# Mutating a nanobody against methylglyoxal synthase

The target was methylglyoxal synthase from *Yersinia pestis* bv. Antiqua.

Target sequence: MELTTRTIAARKHIALVSHDHCKKSLLAWVMENRDLLAQHELYATGTTGNLVQKATGIDVHCLLSGPMGGDQEVGALISEKKIDILIFFWDPLNAVPHDPDVKALLRLATVWNIPVATNRSTADFLIGSTLFSSEVTIAIPDYDRYMQQRLDLK

Starting nanobody, numbered sequentially along the chain: QLQLVESGGGLVQAGGSMRLSCAASGSISNDVMGWHRQAPGKQRELVAAIKGGETDYDDSVKGRFTISRDNTKNTVYLQMNSLKVEDTAVYYCARYVPVGIGLPRYWGQGTQVTVSS

Modelled complex:
């Protein structure tokens, strides 16, 4: 796959996703970092988004709830280059029905080369980086060129 | 080919009722359908969603709004009761189409709802 570049603005589009068992931990992290996160655009599945808005007063783009397919919606936004950072606290031991699909989301974040934090410690390193609020250029797949080359070969 | 046409908006007094319709091209039976709204100066926000027989609502509209659909007409509805001035917004139909592991979203053109006090 050929690569191209994408410039991510200083104001990041951040998706907040968690398994049900991890919602308290995600909310605590958001609360501790409220002032910094308020400088960015926040996206969350419906239940998580409601909790974050109530706790912080930050406007959150509330996506579909888990049962409606909110994890798939996040995946689509990543693929459309509309999400810059994924914060996804997942529970490897105690997943419940309708918890977001870990493999699917992590594969998309990897393909589209966005930063991802799957636990509190990683999220702390991410938000502590000078890059968190700086313009960043990343390499991403050039799907338009890939598809055109396939059409030209056959 | 994935077109969505909203209708039913307009002016209504607070406490009144209004029903929005969204006609889709092609079958919606396997899709998630939703209504979003965008008030002046605010972000577009999800109001209600329907997937199969399951529905979900924003807390601000629970008990007042009802989403429903008619798969034979490929149409989704939003019944809005006990309308408040803060419900004033452009209302957009949304169609979420499962494609592999993704769920791309398609928008209608929107219909204005204005609630006067």

Every structure and binding outcome here was predicted by computation, and none was measured.

## Step 1: Asp56Glu and Pro104Ile

Predicted affinity for the target was reduced after Asp56Glu and Pro104Ile. The pair lengthened an acidic side chain in the binder's CDR2 and removed a proline's backbone constraint from CDR3. Neither the starting nanobody nor this variant could be placed reliably on the target, so contacts could not explain the loss. The starting sequence remained the working design.

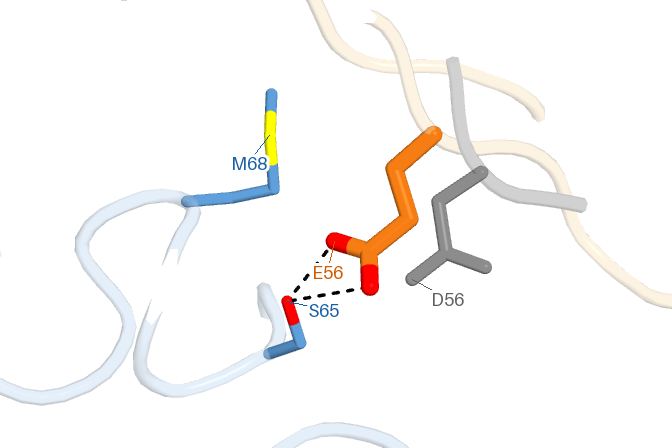
Binder Asp56Glu with target Ser65 and Met68, showing the old side chain in gray, the new one in orange and target residues in blue. Only one of the repeated predictions is pictured each time, with dashes for its possible hydrogen bonds; the text counts only contacts that most of the models share.

## Step 2: Val32Ile and Asp56Glu

According to the structural model, Val32Ile with Asp56Glu decreased binding to the target. Each mutation added one carbon, in CDR1 and CDR2 respectively, without changing the side chain's character. The binding mode stayed uncertain, and both were dropped.

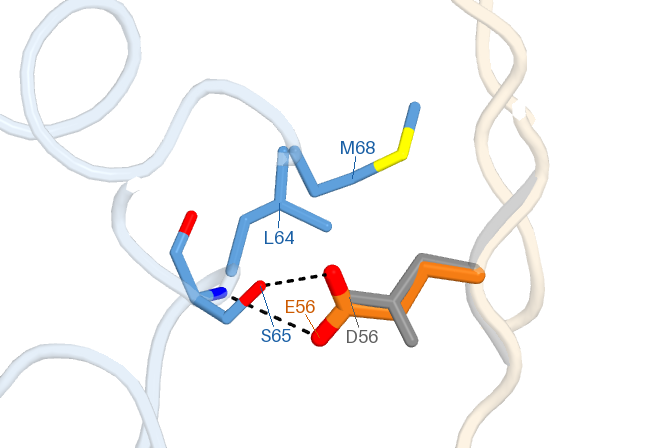
Binder Asp56Glu with target Leu64, Ser65 and Met68, the old binder superposed on the new pose.

## Step 3: Val32Ile and Ala49Ile

The Val32Ile and Ala49Ile form of the binder was predicted to grip the target about as tightly as the working design. Extra hydrophobic bulk in CDR1 and CDR2 did not produce a well-defined complex, and neither mutation was kept.

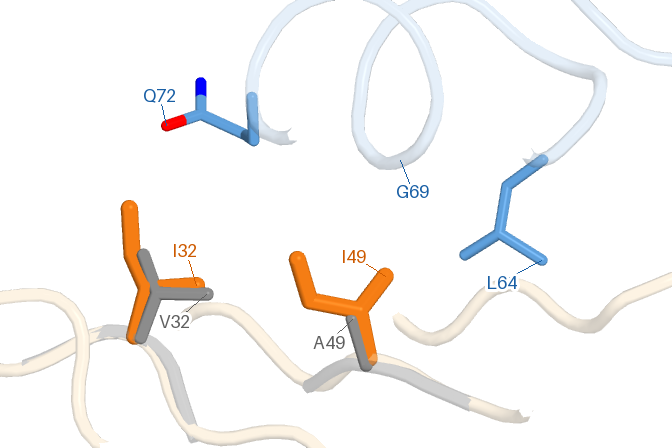
Binder Val32Ile and Ala49Ile with target Leu64, Gly69 and Gln72, the old binder superposed on the new pose.

## Step 4: Ile101Leu and Leu103His

With Ile101Leu and Leu103His, the binder was expected to bind less tightly. Both lay in CDR3, where one moved a side-chain branch point and the other replaced an aliphatic group with a polar ring. There was no trustworthy interface from which to read a cause, and the working design stood.

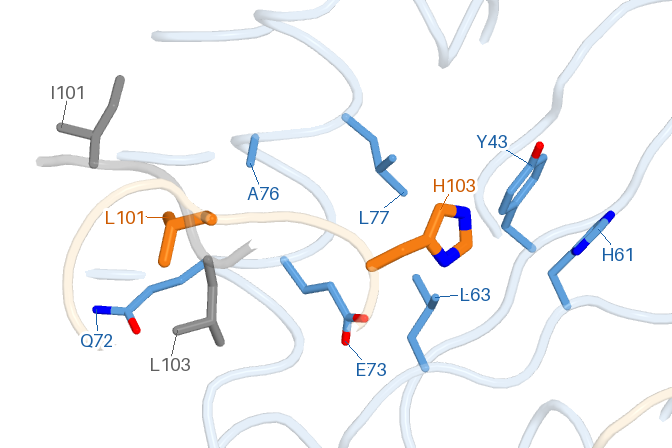
An overlay of binder Ile101Leu and Leu103His, with target residues including Leu63, Gln72, Glu73 and Ala76.

## Step 5: Glu54Gly

From what the model said, Glu54Gly likely diminished binding. Glycine removed a negative charge from CDR2 and gave the backbone more freedom. The placement remained unresolved, but simply deleting this acidic side chain evidently did not help, and the mutation was discarded.

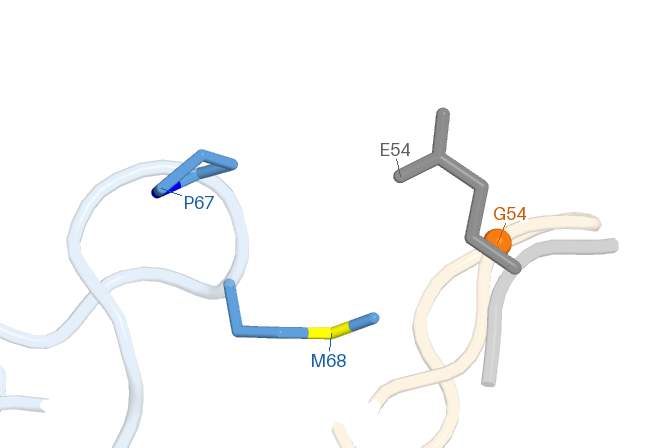
Binder Glu54Gly with target Pro67 and Met68.

## Step 6: Thr55Ala and Pro104Val

Computed affinity after Thr55Ala and Pro104Val was essentially unchanged. The binder lost a hydroxyl in CDR2 and a proline ring in CDR3, and still had no convincing position on the target. Neither mutation was carried forward.

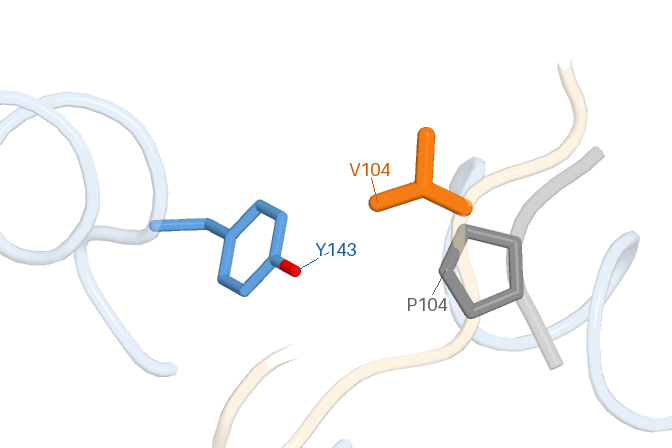
Binder Pro104Val with target Tyr143, the old binder superposed on the new pose.

## Step 7: Val32Leu and Asp58Gln

In the structural model, Val32Leu with Asp58Gln decreased binding. This pair enlarged a hydrophobic residue in CDR1 and exchanged a CDR2 acid for a neutral amide. The complex was again too uncertain to interpret, and the pair was set aside.

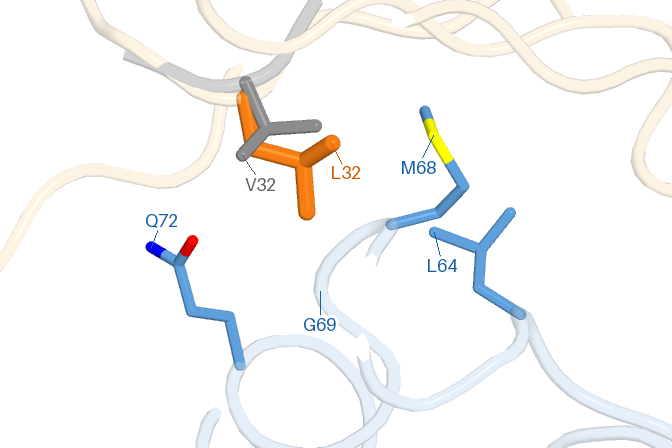
An overlay of binder Val32Leu with target Leu64, Met68, Gly69 and Gln72.

## Step 8: Ala49Ile and Lys51His

The Ala49Ile and Lys51His form was predicted to grip the target less tightly. Within CDR2, it added a branched side chain and replaced a flexible cation with a shorter, mostly neutral ring. No dependable contacts were available to explain the result, and the starting nanobody was still the working design.

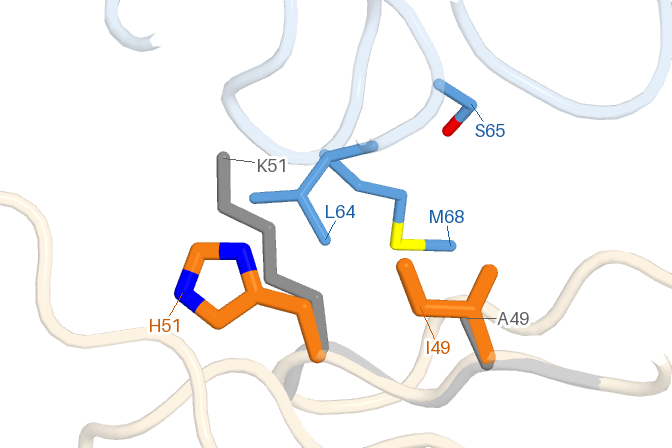
An overlay of binder Ala49Ile and Lys51His with target Leu64, Ser65 and Met68.

## Step 9: Glu54Met and Gly102Leu

With Glu54Met and Gly102Leu, the binder was expected to bind far more tightly, and it now took up a well-defined position. In CDR2, Met54 lay against target Pro67 and Met68. In CDR3, Leu102 settled against target Gly75, Ala76 and Leu108, all in helices.

Both patches suited a nonpolar partner. Proline and methionine offer a carboxylate little compensation for shedding water, while glycine and alanine leave room on a helix surface for a larger side chain to approach. The two mutations plausibly gave each loop a hydrophobic anchor, although their contributions could not be separated. Both entered the working design.

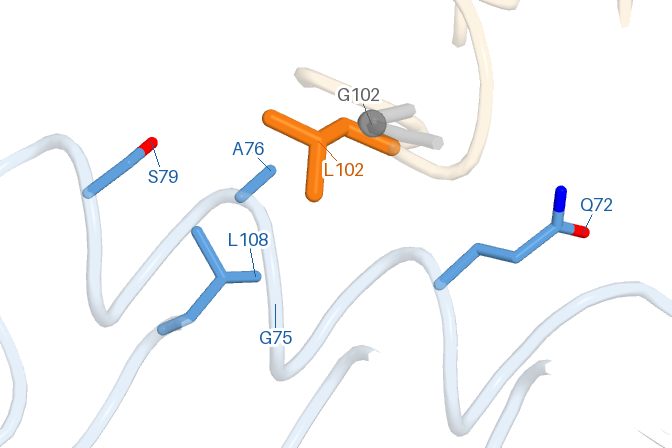
Binder Gly102Leu with target Gln72, Gly75, Ala76, Ser79 and Leu108.

## Step 10: Asp56Glu and Pro104Tyr

Judging by the model, Asp56Glu with Pro104Tyr likely enhanced binding. Binder Glu56 did what the aspartate had done, hydrogen bonding to target Ser65 and resting against Met68. Binder Pro104 had contacted only target Ala76, whereas tyrosine kept that contact, reached Glu80 and formed a hydrogen bond to Ser79. The backbone of binder Ile101 also gained a hydrogen bond to target Gln72.

A broad ring tipped with a hydroxyl was a good match for this partly polar helical surface. That made tyrosine the likelier source of the gain, though the paired change did not prove it. Both mutations were kept.

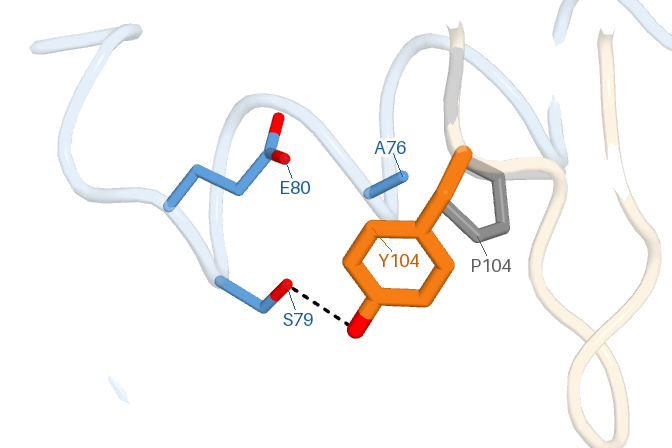
Binder Pro104Tyr with target Ala76, Ser79 and Glu80.

## Step 11: Leu103Asn and Arg105Asn

Predicted affinity was sharply reduced after Leu103Asn and Arg105Asn. Binder Leu103 had lain against target Gly69 and Gln72, with a main-chain hydrogen bond to the latter. Asparagine preserved the Gln72 interactions but lost Gly69. At binder position 105, a salt bridge to target Glu73 became a hydrogen bond from a neutral amide.

The effects spread. Binder Lys51 and Ile101 lost their hydrogen bonds to target Pro67 and Gln72, respectively, and target Leu108 was now contacted by binder Ile101 in place of Leu102. New contacts with target Cys62 and Asn50 did not compensate. Losing nonpolar coverage, charge pairing or both probably caused the drop, and the pair was rejected.

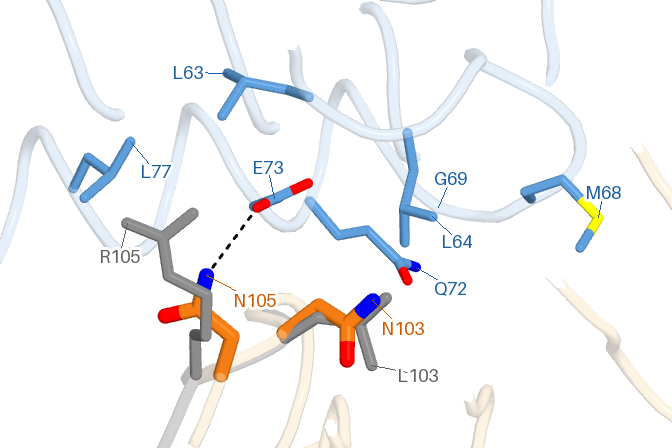
Binder Leu103Asn and Arg105Asn with target residues including Gly69, Gln72 and Glu73.

## Step 12: Ala49Met and Asp58Ala

According to the model, Ala49Met with Asp58Ala greatly decreased binding. In the working design, binder Ala49 only grazed target Leu64 and Met68, and binder Asp58 just reached target Asn50. After the mutations, the nanobody could no longer be placed with confidence.

Light contact therefore did not guarantee freedom to mutate. Methionine may have been too large for the space, or the aspartate may have supported the binder's own structure, but the contacts did not settle this. Neither mutation was retained.

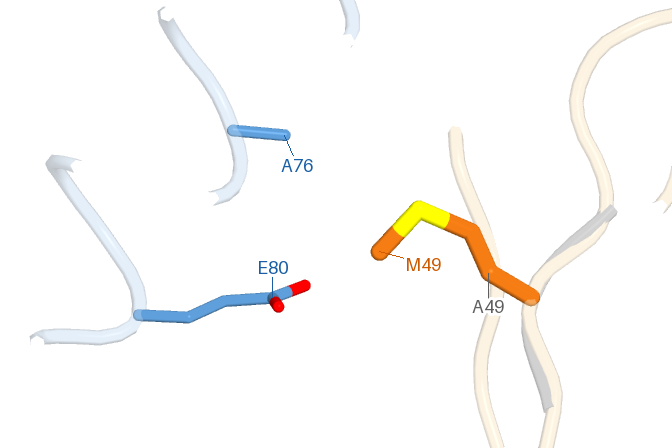
Binder Ala49Met with target Ala76 and Glu80, the old binder superposed on the new pose.

## Step 13: Ile101Ser

The Ile101Ser form of the binder was predicted to grip the target more tightly. The CDR3 isoleucine had touched target Ala104 while its backbone hydrogen bonded to target Gln72. Serine gave up the nonpolar contact and kept the backbone bond.

No new contact accounted for the gain. A small polar residue may have been easier to accommodate or solvate at this point in the loop, and the isoleucine's bulk was apparently dispensable. Ser101 joined the working design.

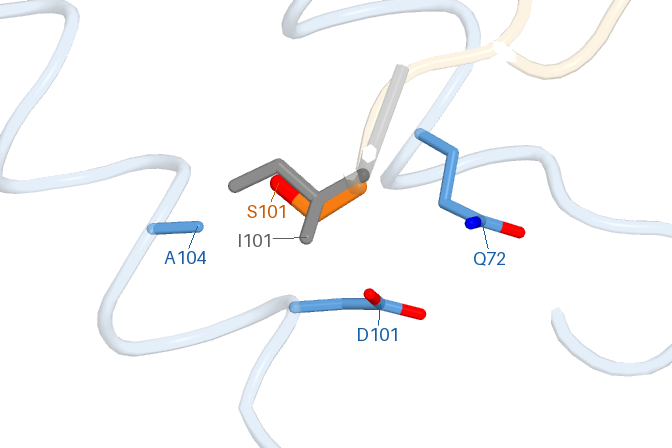
Binder Ile101Ser with target Gln72, Asp101 and Ala104.

## Step 14: Met54Gly and Leu103Val

With Met54Gly and Leu103Val, the binder was expected to bind much less tightly. Where binder Met54 had covered target Pro67 and Met68, glycine made only a glancing contact with Met68. Binder Val103 held on to target Gln72, including the main-chain bond, but fell short of Gly69. The hydrogen bonds from binder Ser101 to target Gln72 and from binder Tyr104 to target Ser79 also disappeared.

Binder Val32 gained contact with target Met68, and binder Asp59 formed a salt bridge with target Lys54, but these did not offset the losses. Trimming hydrophobic side chains in two loops probably loosened the fit, with each mutation's share unknown. The working design was left as it was.

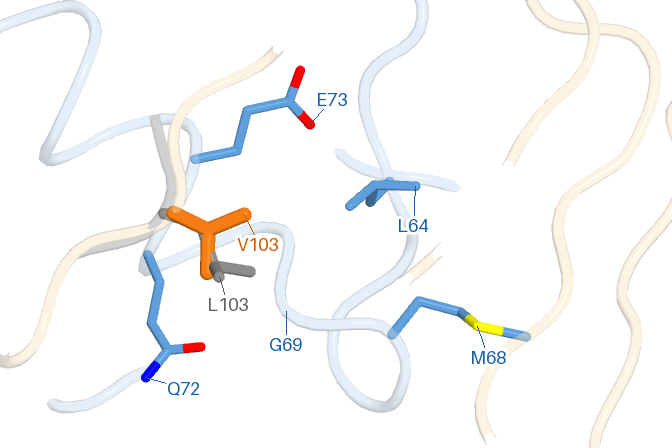
Binder Leu103Val with target Leu64, Met68, Gly69, Gln72 and Glu73.

## Step 15: Tyr104Ile

From what the model said, Tyr104Ile likely diminished binding by a wide margin. Isoleucine only brushed target Ala76 and Glu80, against which the tyrosine had rested, and it had no hydroxyl to offer target Ser79. Binder Lys51 also lost its hydrogen bond to the backbone of target Pro67, while the salt bridge between binder Asp59 and target Lys54 appeared again.

As a single mutation, this tied a large predicted loss to binder position 104. Hydrophobic character alone seemed insufficient without tyrosine's reach, flat ring or hydroxyl. Tyr104 stayed.

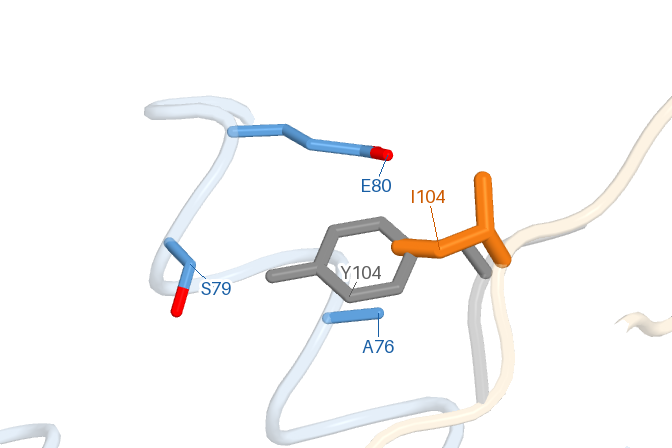
Binder Tyr104Ile with target Ala76, Ser79 and Glu80.

## Step 16: Leu103Thr

Modelled affinity was greatly reduced after Leu103Thr. Threonine maintained the packing and main-chain bond with target Gln72 but, like asparagine and valine, lost target Gly69. Binder Leu46 came away from target Leu64, and binder Ser101 lost its backbone bond to target Gln72. New contacts from binder Gln43, Ala49 and Asp59 to target Val60, Met68 and Lys54, respectively, did not make up the difference.

This step isolated binder Leu103. Because glycine has no side chain, the surface at target Gly69 is recessed, and leucine probably had the length and nonpolar shape to fill it and steady the neighboring loop. The leucine was retained.

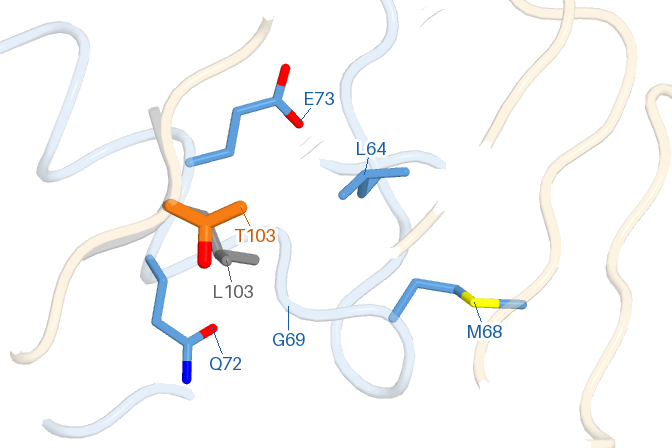
Binder Leu103Thr with target Leu64, Met68, Gly69, Gln72 and Glu73.

## Step 17: Ala49Met and Glu56Arg

The structural model indicated that Ala49Met with Glu56Arg strongly decreased binding. Binder Glu56 had hydrogen bonded to target Ser65 and leaned on Met68, while binder Ala49 lightly touched target Leu64 and Met68. With added bulk at both CDR2 positions and a reversed charge at one, no reliable complex emerged.

Both variants containing Ala49Met had now lost their defined placement, which suggested crowding, but each carried a second mutation that could have been responsible. The pair was discarded.

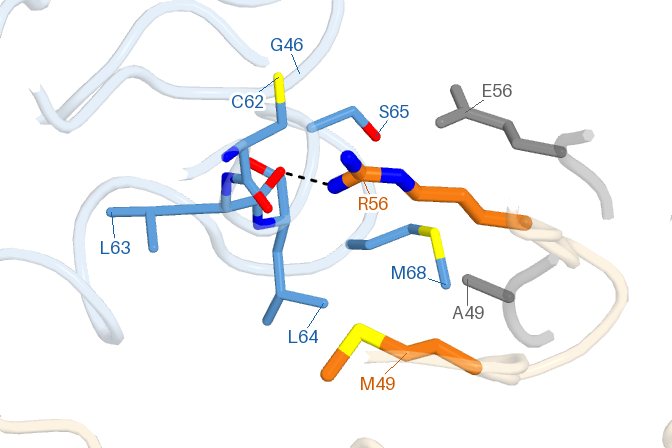
Binder Ala49Met and Glu56Arg with target residues including Leu64, Ser65 and Met68.

## Step 18: Tyr104Asn

The Tyr104Asn form was predicted to grip the target far less tightly. Asparagine made only slight contact with target Ala76 and lost both the packing against Glu80 and the hydrogen bond to Ser79. Binder Ser101 lost its backbone bond to target Gln72, while binder Asp59 again paired with target Lys54.

A short polar residue had thus failed to replace tyrosine, just as an aliphatic one had. The simplest reading was that the site favored a side chain able both to cover the helix and to deliver a polar group to target Ser79. The mutation was not kept.

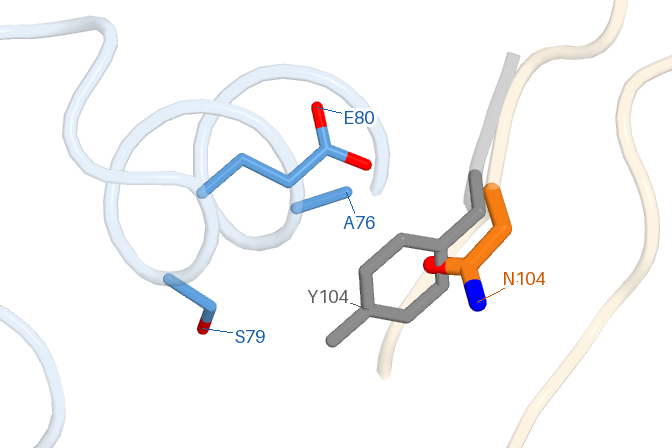
Binder Tyr104Asn with target Ala76, Ser79 and Glu80.

## Step 19: Leu103Thr and Tyr104Lys

With Leu103Thr and Tyr104Lys, the binder was expected to bind far less tightly. Binder Thr103 kept the existing interactions with target Gln72 and added a hydrogen bond to it, but again lost Gly69. Binder Lys104 merely skimmed target Ala76 and Glu80, forming neither a bond to Ser79 nor a salt bridge to the glutamate.

Binder Leu46 lost contact with target Leu64, binder Ser101 lost its bond to target Gln72, and binder Glu45 came close to the like-charged target Asp59. Some packing was gained at target Met68 and Lys54. Added polarity appeared to be a poor substitute for the fit of leucine and tyrosine, and both mutations were rejected.

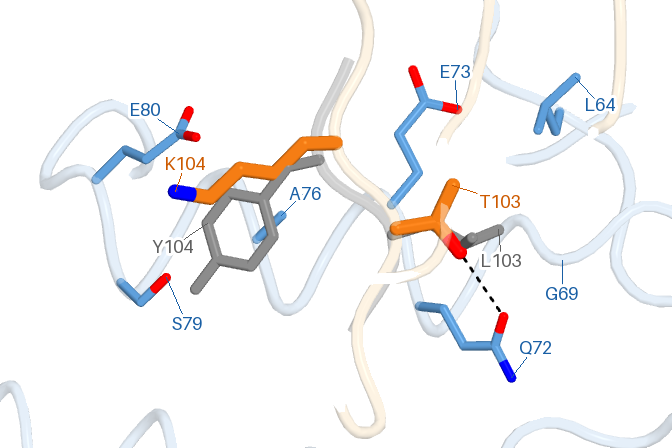
Binder Leu103Thr and Tyr104Lys with target residues including Gly69, Gln72, Ala76, Ser79 and Glu80.

## The design with Glu54Met, Asp56Glu, Ile101Ser, Gly102Leu and Pro104Tyr

The best design overall was the working design from step 13. It had a confidently modelled interface and was predicted to bind far better than the starting nanobody.

Final sequence: QLQLVESGGGLVQAGGSMRLSCAASGSISNDVMGWHRQAPGKQRELVAAIKGGMTEYDDSVKGRFTISRDNTKNTVYLQMNSLKVEDTAVYYCARYVPVGSLLYRYWGQGTQVTVSS

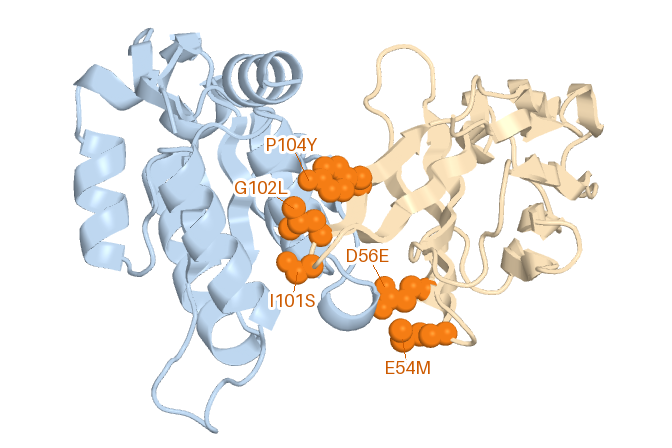
The whole final complex, with the target in pale blue, the binder in pale orange and side chains that differ from the start as orange spheres.

## What this target wants from a binder

The predictions favored a CDR3 fitted closely to the target surface from Gly69 to Glu80. The firmest evidence was for leucine at binder position 103, reaching target Gly69 and Gln72, and tyrosine at binder position 104, covering target Ala76 and Glu80 while hydrogen bonding to Ser79. At binder position 101, small, polar serine was preferred to isoleucine. A hydrophobic binder Leu102 against target Gly75, Ala76 and Leu108, and a positive binder Arg105 opposite target Glu73, were also favored, though only paired mutations tested them.

In CDR2, the favored arrangement surrounded target Met68 with nonpolar Met54 and the long side chains of Lys51 and Glu56, which also hydrogen bonded to the target's Pro67 backbone and Ser65, respectively. Binder Val32, Leu46 and Tyr96 supplied hydrophobic contact with target Leu64, and framework Gln43 added hydrogen bonds to target Asp59 and His61.

The predictions argued against shorter or polar replacements for binder Leu103 and against giving up the tyrosine at 104. With less certainty about the individual mutations, they also disfavored glycine at binder position 54, methionine at 49, arginine at 56, alanine at 58 and loss of the charge at 105. Contacts gained elsewhere never restored predicted binding once the fit of binder Leu103 or Tyr104 was lost.